The starting design was an antibody Fv modelled against ThiS, a thiamine biosynthesis protein from Vibrionaceae. All structures and binding effects described here came from computation, and none was measured.

Target sequence: MTTTTAIQIRVNDKPVEIPADDTTLSALLTQLAMPLDATAVALNDEIVARSAWDATVLSAGDRIALFQAIAGG

Starting design: VH: EVQLVQSGAEVKKPGESLKISCKGSGYEDTIYNDGWVRQMPGKGLEWMGIINPDFDVIRYSPSFQGQVTISADKSITTAYLQWSSLKASDTAMYYCARKGVGLDGSKFALWGQGTLVTVSS VL: DIVMTQTPLSSPVTLGQPASISCRSSQSLVTSSGINRLSWLQQRPGQPPRLLIYEASNRFSGVPDRFSGSGAGTDFTLKISRVEAEDVGVYYCMQNLEIPLTFGGGTKVEIK

Predicted complex (target, then binder):
């Protein structure tokens, strides 16, 4: 019932475990309470547009960088 | 069984400041979110806001933005809710709730016992 | 903001009989991964809320199996198969899909 496997990723150099069955960028940002309309995301040093977050699946060892989007832009 | 422990009941006058606390144990190495919930006498539950101390994220529900301050001290796994100037309408029970991230990230499993704040002249 | 609507407001139930509580959201609570971000909480008289059900249908540890959750998308149901005296209280649904987090208005279960 609660036997969910996890993968480990790094977010801003911090280790984070996420359920293997809920591994999208959008799921991660929600779990961290990040403001979706004010956050920029890089996956393994490549920017991922917000339109792709729901479809971007994370793998163990992925490195995610979260940035606050600059106001006024 | 891990529990959240809130500071004790408060009786205050309008215009006074107040800071209440919510402490859990065993989360020093775990990323978590703490939320604050208001329950006015005889009423339902209302989310006030949520904090993730590990990423310095604070998100307020719109009706509480600018009305309270949410903060945390991760080193002692404690969250705070504070008012700079209390109003009689702040009289309520205040609960904290905690959820993890990752495997525990779907559920606010831990709740505090509540802090009754009474503001009357 | 996602509005959560619960029905009924009050559910008086004969001891040993079932109770059913409905929660409807103003928009879908399902993630792209197929997970419904809907929880059910119980608040017994004079007590803090406690988690009963998460992700629409998963019982939290220590919750008796007479409690079950079902539904997806925008329509969710909490059922108590055989109401016991200790089940008296107010039940809330809560969405954890987007911030601000929101609760339903509550359903009072009481013994008649």
């Amino acid at each position: 019932m609660t036997t969910t496997t996890a993968i480990q990723i790094r977010v801003n150099d911090k280790p984070v475990e996420i359920p293997a069955d809920d591994t999208t960028l959008s799921a991660l940002l929600t779990q961290l309470a990040m403001p979706l309309d004010a956050t920029a995301v890089a996956l393994n040093d490549e920017i991922v547009a917000r339109s792709a977050w729901d479809a971007t699946v994370l793998s163990a060892g992925d490195r995610i960088a979260l940035f606050q989007a600059i106001a006024g832009g | 069984e891990v529990q959240l422990v809130q500071s004790g009941a408060e009786v205050k006058k309008p215009g006074e400041s107040l800071k209440i606390s919510c402490k859990g144990s065993g989360y020093e190495d775990t990323i978590y979110n703490d939320g604050w919930v208001r329950q006015m006498p005889g009423k339902g539950l209302e989310w006030m806001g949520i904090i993730n101390p590990d990423f310095d994220v604070i998100r307020y529900s719109p009706s509480f933005q600018g009305q309270v301050t949410i903060s945390a001290d991760k080193s002692i796994t404690t969250a705070y809710l504070q008012w700079s100037s209390l109003k009689a309408s702040d009289t309520a029970m205040y609960y904290c709730a905690r959820k993890g991230v990752g495997l525990d990230g779907s559920k606010f499993a831990l709740w505090g016992q509540g802090t009754l704040v009474t503001v009357s002249s | 903001d996602i509005v959560m609507t619960q029905t009924p407001l009050s559910s008086p139930v004969t001891l040993g009989q079932p109770a059913s509580i409905s929660c409807r959201s103003s928009q879908s609570l399902v993630t792209s991964s197929g997970i419904n971000r809907l929880s059910w909480l119980q608040q017994r008289p004079g007590q803090p809320p406690r988690l009963l059900i998460y992700e629409a249908s998963n019982r939290f540890s220590g919750v008796p199996d007479r409690f079950s959750g079902s539904g997806a998308g925008t329509d969710f149901t909490l059922k108590i198969s055989r109401v016991e005296a200790e089940d008296v209280g107010v039940y809330y649904c809560m969405q954890n899909l987007e911030i601000p987090l929101t609760f339903g208005g509550g359903t009072k279960v009481e013994i008649k």

Binder residues carry H: for the heavy chain or L: for the light chain, and unprefixed residues belong to the target. Numbering runs sequentially along each chain and follows no antibody scheme.

The heavy chain sat over the end of a target helix and the loop after it. H:Asn33 and H:Lys99 hydrogen-bonded to the backbone of Gln31, H:Asn52 to that of Leu32, and H:Arg59 to those of Ala33 and Met34. H:Phe55 lay against Val11 and Leu32, while CDR-H3 stretched from Gln31 and Leu32 to the strand residues Ala6, Glu17 and Pro19. In the light chain, CDR-L1 gathered around the loop residue Asp22, which formed a salt bridge with L:Arg37.

## Trial 1: Two charges in the heavy chain

H:Asn33Asp/H:Gly105Arg ranked lower than the starting design, which remained the running best. H:Asn33 in CDR-H1 had bonded to the Gln31 backbone, and H:Gly105 in CDR-H3 had only grazed that residue. The variant could not be placed reliably. Aspartate lacks the amide hydrogen-bond donor and arginine adds considerable bulk, so either mutation could have been responsible.

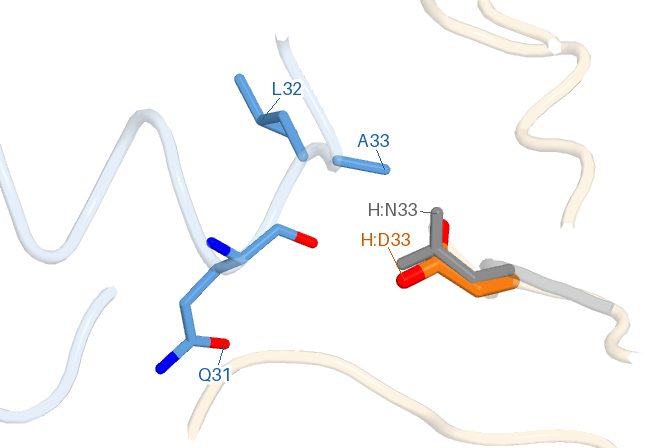
H:Asn33Asp is overlaid on the earlier pose near Gln31, Leu32 and Ala33, with the old side chain gray, the new one orange and target residues blue. Only one of the repeated predictions is pictured each time, with dashes for its possible hydrogen bonds; the discussion ignores those that don't recur across predictions.

## Trial 2: CDR-H2 and CDR-L3 together

H:Asn52Glu/L:Leu97Ser was predicted to be deleterious. H:Asn52 had bonded to the Leu32 backbone, whereas L:Leu97 had scarcely reached Thr30. No dependable pose emerged. Replacing a hydrogen-bond donor with a longer, acidic side chain is a plausible cause, although the mutations were not separated.

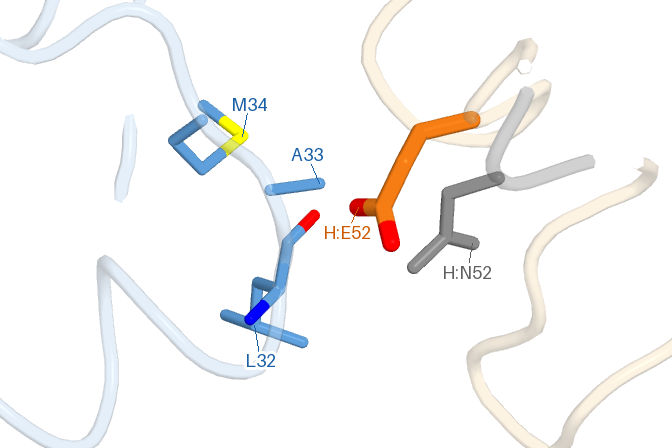
H:Asn52Glu is shown beside Leu32, Ala33 and Met34.

## Trial 3: Arginine in CDR-L1

L:Ser33Arg ranked about level with the running best and was not kept. Serine had touched Asp22 and hydrogen-bonded to it. Arginine rested against both Asp21 and Asp22 but formed no salt bridge, so the wider contact may simply have offset the lost bond.

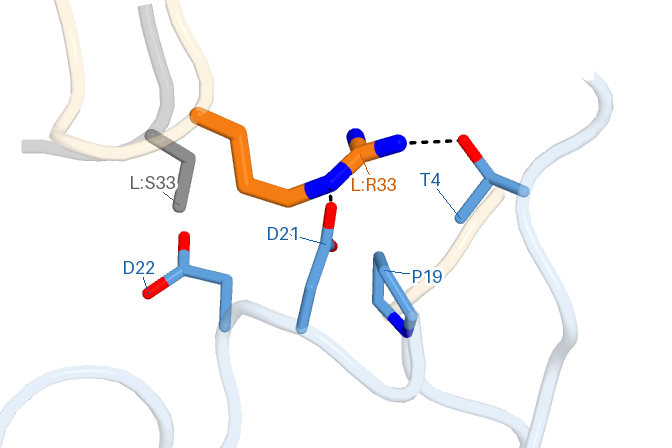
L:Ser33Arg appears near Asp21 and Asp22, with the old binder overlaid on the new pose.

## Trial 4: Methionine in CDR-H3

H:Leu103Met was predicted to be neutral, and leucine stayed. Methionine preserved the contacts with Ala6 and Pro19 and added Ile18. This strand surface seemed to accept either hydrophobic side chain.

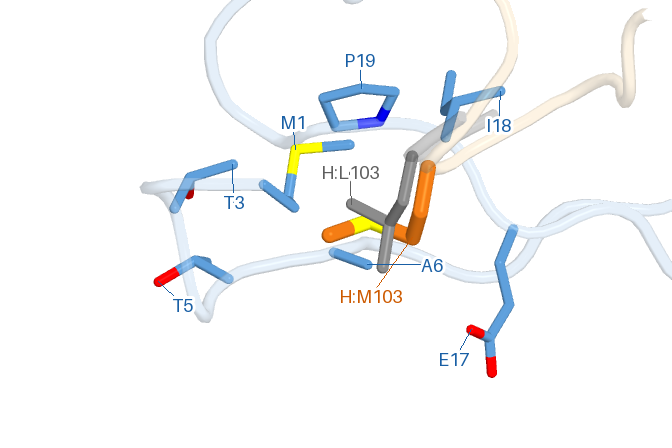
H:Leu103Met is shown with target residues including Ala6, Ile18 and Pro19.

## Trial 5: An amide in CDR-L3

L:Leu97Asn was roughly equivalent by the score and was set aside. Both side chains only brushed Thr30 on the helix, which probably explains why exchanging a hydrophobic group for a polar one mattered so little.

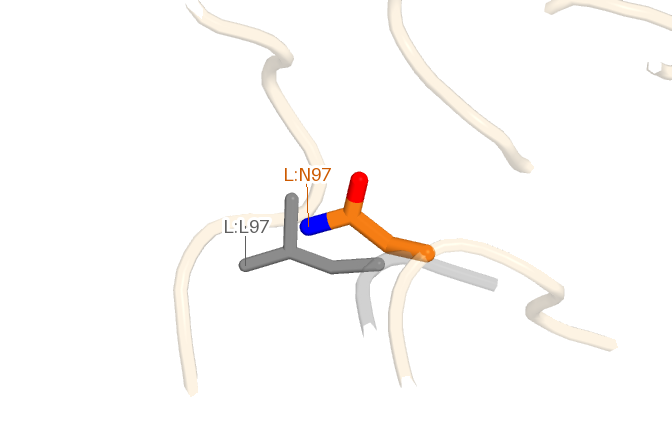
L:Leu97Asn is shown with no target residue close enough to draw.

## Trial 6: Tryptophan in CDR-H3

H:Ser106Trp ranked far higher and became the running best. Serine had hardly reached Gln31, whereas tryptophan lay against both Thr30 and Gln31. Its broad indole ring probably covered helix surface that the small hydroxyl side chain had left exposed.

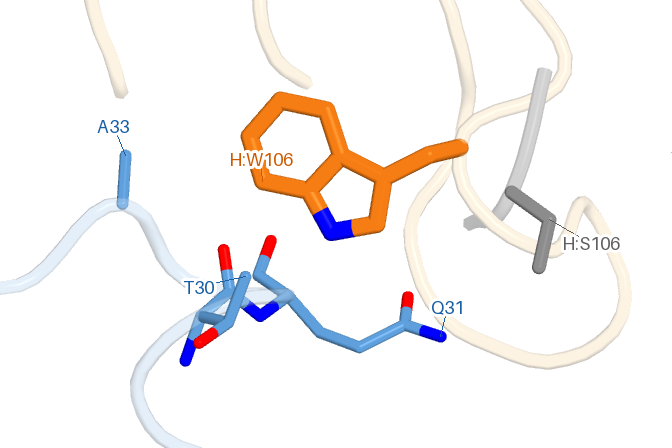
H:Ser106Trp appears beside Thr30, Gln31 and Ala33.

## Trial 7: Arginine in CDR-H2

H:Phe55Arg made the design far less likely to bind, by the model. In the running best, the phenyl ring nestled among Val11, Asn12, Leu32 and Leu66, a largely hydrophobic patch. The variant had no trustworthy pose, but burying a charge there would be expected to be costly.

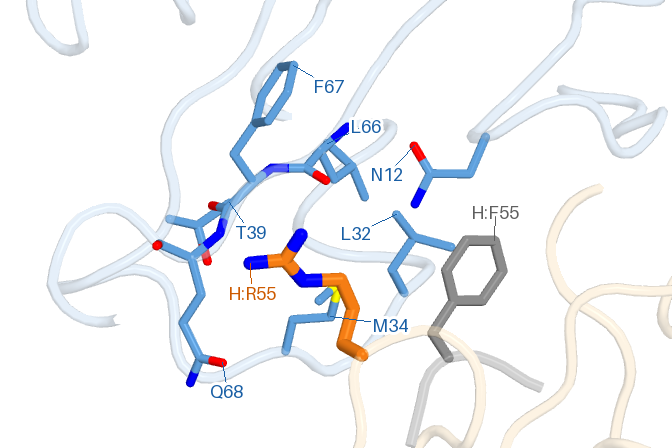
H:Phe55Arg is shown among target residues including Asn12, Leu32 and Leu66.

## Trial 8: A ring in CDR-L1

L:Ile35Phe was superior by the score and was carried forward. Isoleucine had contacted only Asp22, while phenylalanine spanned Asp21 and Asp22. Nearby, L:Ser33 lost its contact and hydrogen bond with Asp22. A flat ring against this loop apparently outweighed that loss.

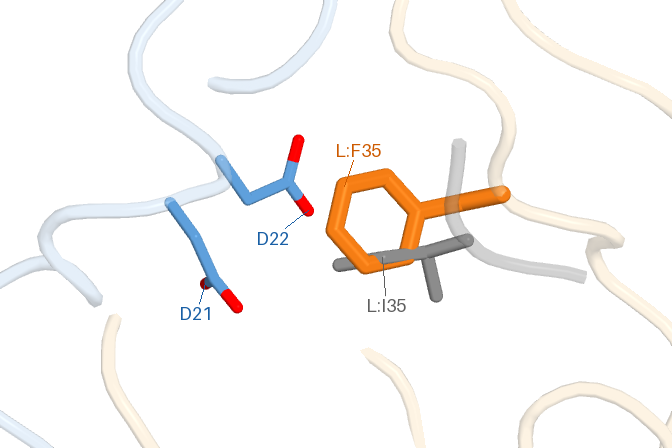
L:Ile35Phe is shown beside Asp21 and Asp22.

## Trial 9: Valine in CDR-L1

L:Phe35Val ranked lower, so phenylalanine stayed. Valine still touched both aspartates, suggesting that the ring's size or shape mattered more than merely reaching them. Other contacts shifted too: L:Ser33 regained its bond to Asp22, while H:Val101 and H:Gly102 let go of Gln31, and H:Leu103 of Pro19.

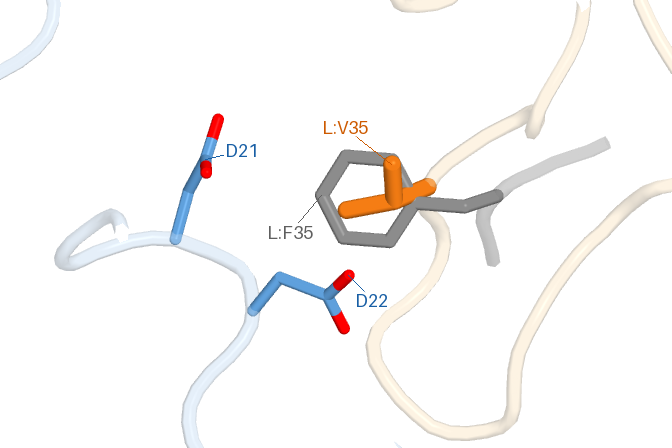
L:Phe35Val appears with Asp21 and Asp22.

## Trial 10: Isoleucine in both chains

H:Leu103Ile/L:Phe35Ile was inferior by the score. H:Ile103 kept Ala6 and reached Thr4, but lost Pro19 and a backbone hydrogen bond to Glu17. L:Ile35 gave up Asp21. Because the light-chain mutation reversed trial 8, it could account for the decline alone, leaving the heavy-chain effect uncertain.

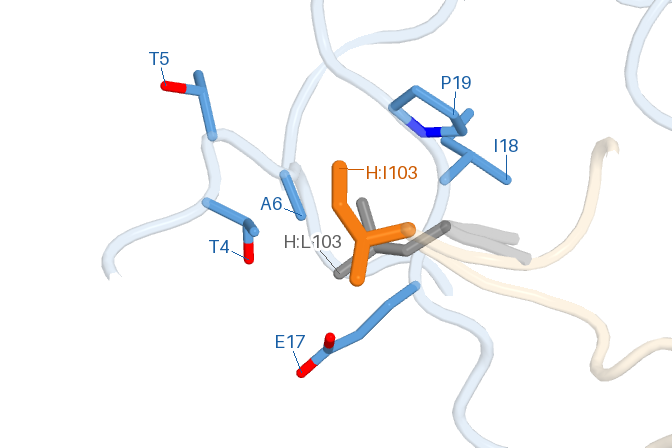
H:Leu103Ile is shown near Thr4, Ala6, Glu17 and Pro19.

## Trial 11: Asparagine in CDR-H3

H:Trp106Asn was predicted to be strongly deleterious. In the running best, tryptophan by now covered Ala27, Thr30 and Gln31 and hydrogen-bonded to Asp22. Asparagine held no lasting target contact, and L:Phe35 slipped from Asp21. An amide can also donate a hydrogen bond, but this one presumably lacked the reach to bridge helix and loop.

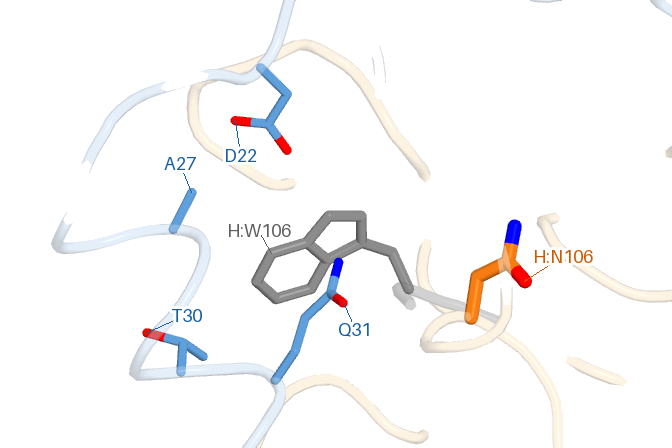
H:Trp106Asn appears with Asp22, Ala27, Thr30 and Gln31.

## Trial 12: Valine in CDR-L3

L:Ile99Val left the design about as likely to bind, by the model, and was not adopted. The shorter side chain lost isoleucine's steady contact with Ala33, which suggests that this small hydrophobic contact contributed little.

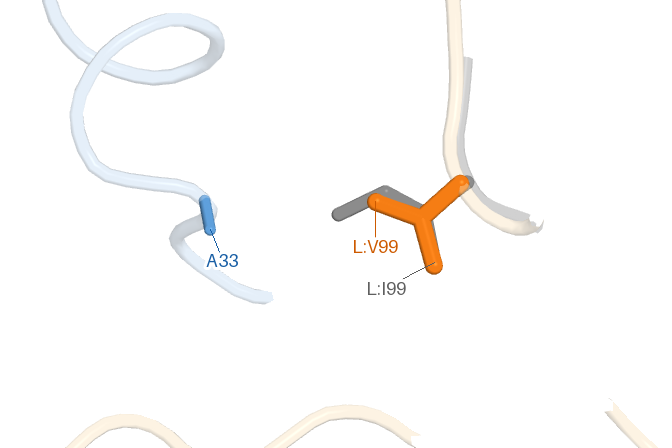
L:Ile99Val is shown beside Ala33.

## Trial 13: An amide in CDR-L1

L:Phe35Asn ranked below the running best. Asparagine traded the ring's packing against both aspartates for a hydrogen bond to Asp22. Meanwhile, L:Glu55 came close to the like-charged Asp22, and H:Val101 lost Leu32. The new bond seemingly could not repay the lost packing and possible repulsion.

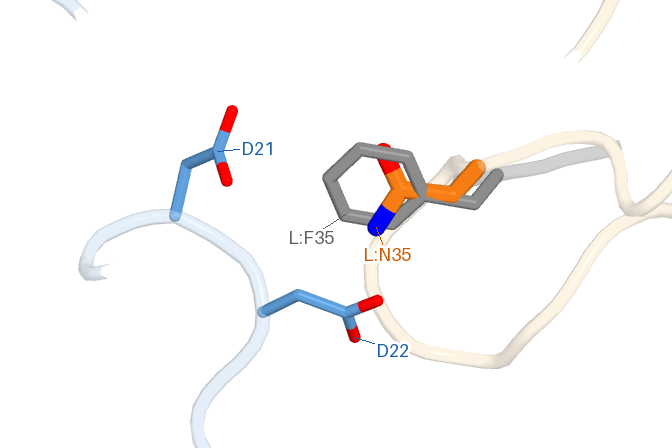
L:Phe35Asn is drawn with Asp21 and Asp22.

## Trial 14: Serine in CDR-H3

H:Val101Ser was less likely to bind, by the model. Valine had rested on Gln31 and Leu32, whereas serine met the strand, touching Val16 and bonding to the Glu17 backbone. H:Trp106 gained contacts, but H:Lys99 and H:Gly102 lost their bonds to Gln31. Valine's nonpolar branches may have helped seat the loop on the helix.

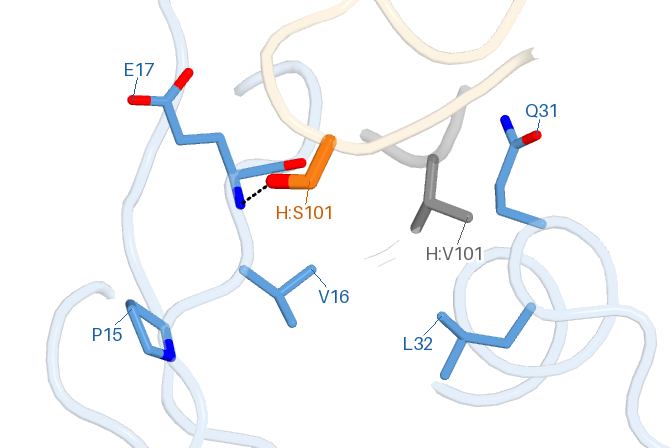
H:Val101Ser is shown near Val16, Glu17, Gln31 and Leu32.

## Trial 15: Valine in CDR-H3

H:Trp106Val was far inferior by the score. It removed the indole that linked Asp22 with Ala27, Thr30 and Gln31, and the resulting complex was too uncertain to interpret. Alongside serine and asparagine, valine suggested that small side chains could not fill this site, whether polar or hydrophobic.

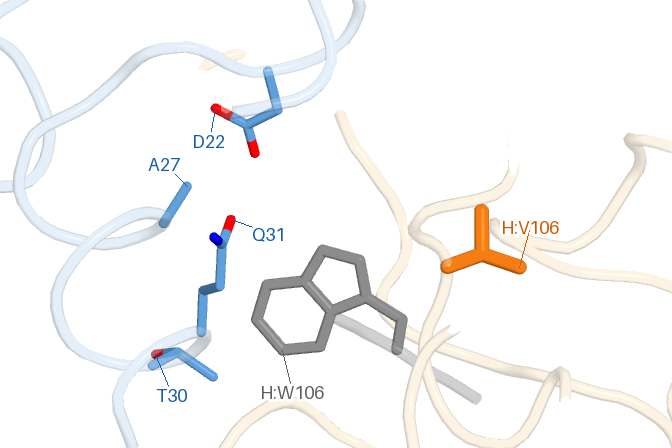
H:Trp106Val is drawn beside Asp22, Ala27, Thr30 and Gln31.

## Trial 16: Charge reversal in CDR-H2

H:Arg59Glu ranked far lower. Arginine had bonded to the backbones of Ala33 and Met34 and leaned on Pro35, while glutamate only skimmed all three. The bonds from H:Asn33 to Gln31 and from H:Trp106 to Asp22 also disappeared. Backbone carbonyls pair with donors, so glutamate's inability to donate probably loosened the fit.

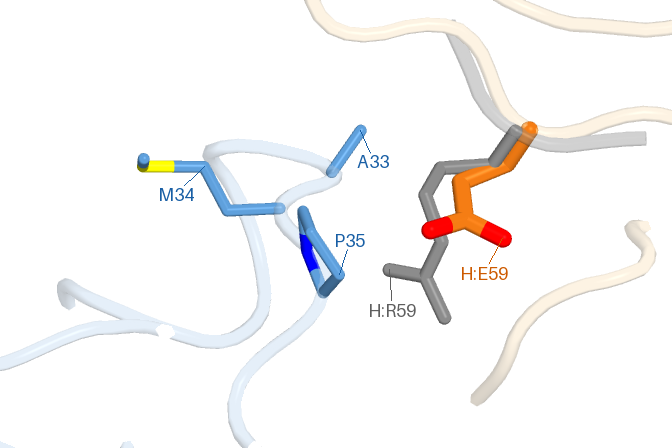
H:Arg59Glu appears with Ala33, Met34 and Pro35.

## Trial 17: Two rings in CDR-H3

H:Lys99Phe/H:Gly105Tyr was predicted to be highly deleterious. Phenylalanine lost lysine's bond to the Gln31 backbone and found no stable target contact. Tyrosine pressed against Gln31, which glycine had only grazed, but H:Trp106 lost Asp22 and Ala27. The added bulk may have displaced the tryptophan, although neither mutation was tested alone.

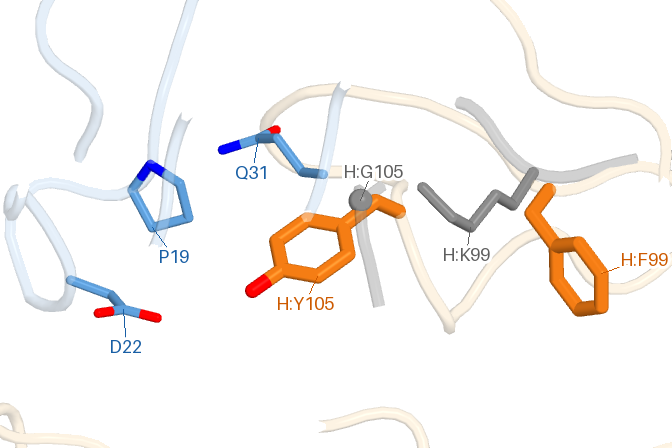
H:Lys99Phe and H:Gly105Tyr are shown near Pro19, Asp22 and Gln31.

## Trial 18: An exchange within CDR-L3

L:Asn96Leu/L:Leu101Asn ranked higher and became the running best. L:Leu96 only brushed Thr30, as asparagine had, and neither L:Leu101 nor its replacement steadily touched the target. Elsewhere, H:Phe55 lost Leu66. The contacts did not explain the gain, and neither mutation could be credited separately.

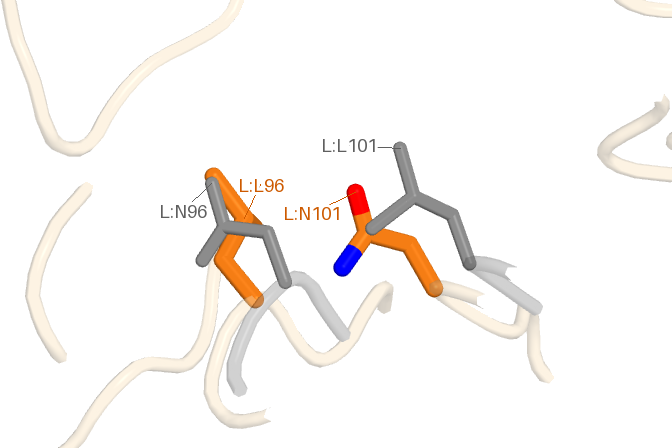
L:Asn96Leu and L:Leu101Asn are shown with no target residue near enough to draw.

The design from trial 18 was the best overall, carrying H:Ser106Trp/L:Ile35Phe/L:Asn96Leu/L:Leu101Asn. It ranked far higher than the start, and its interface was predicted with confidence.

Final design: VH: EVQLVQSGAEVKKPGESLKISCKGSGYEDTIYNDGWVRQMPGKGLEWMGIINPDFDVIRYSPSFQGQVTISADKSITTAYLQWSSLKASDTAMYYCARKGVGLDGWKFALWGQGTLVTVSS VL: DIVMTQTPLSSPVTLGQPASISCRSSQSLVTSSGFNRLSWLQQRPGQPPRLLIYEASNRFSGVPDRFSGSGAGTDFTLKISRVEAEDVGVYYCMQLLEIPNTFGGGTKVEIK

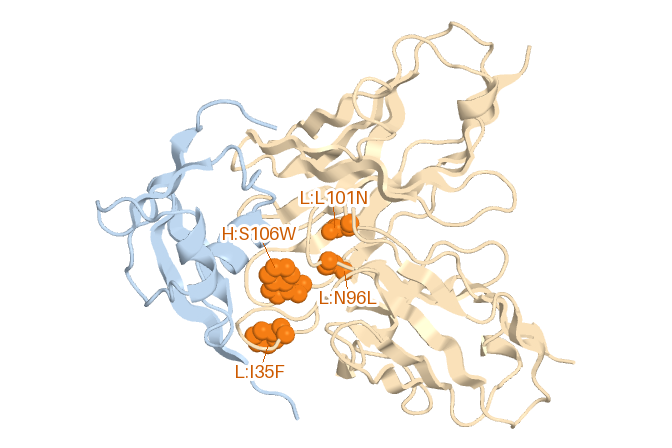
The final complex is shown with the target pale blue, the binder pale orange and side chains that differ from the start as orange spheres.

Against ThiS, the predictions favored aromatic side chains at three sites: H:Trp106 across the Ala27–Gln31 helix face and bonded to Asp22, H:Phe55 on the hydrophobic patch around Val11 and Leu32, and L:Phe35 against Asp21 and Asp22. They also favored a long hydrogen-bond donor, H:Arg59, facing the Ala33–Met34 backbone, and the nonpolar H:Val101 beside Gln31 and Leu32. The donors H:Asn33, H:Asn52 and H:Lys99 seemed worth keeping, as did L:Leu96 with L:Asn101, though that evidence came only from paired mutations. The L:Arg37 salt bridge persisted but was never tested.

The predictions argued against shrinking the rings at H:Trp106 or L:Phe35, placing a charge on the hydrophobic patch, replacing backbone-facing donors with acids, and adding rings at H:Lys99 and H:Gly105 together. L:Ser33, L:Leu97, L:Ile99 and H:Leu103 each tolerated a substitution, but with no predicted gain in binding.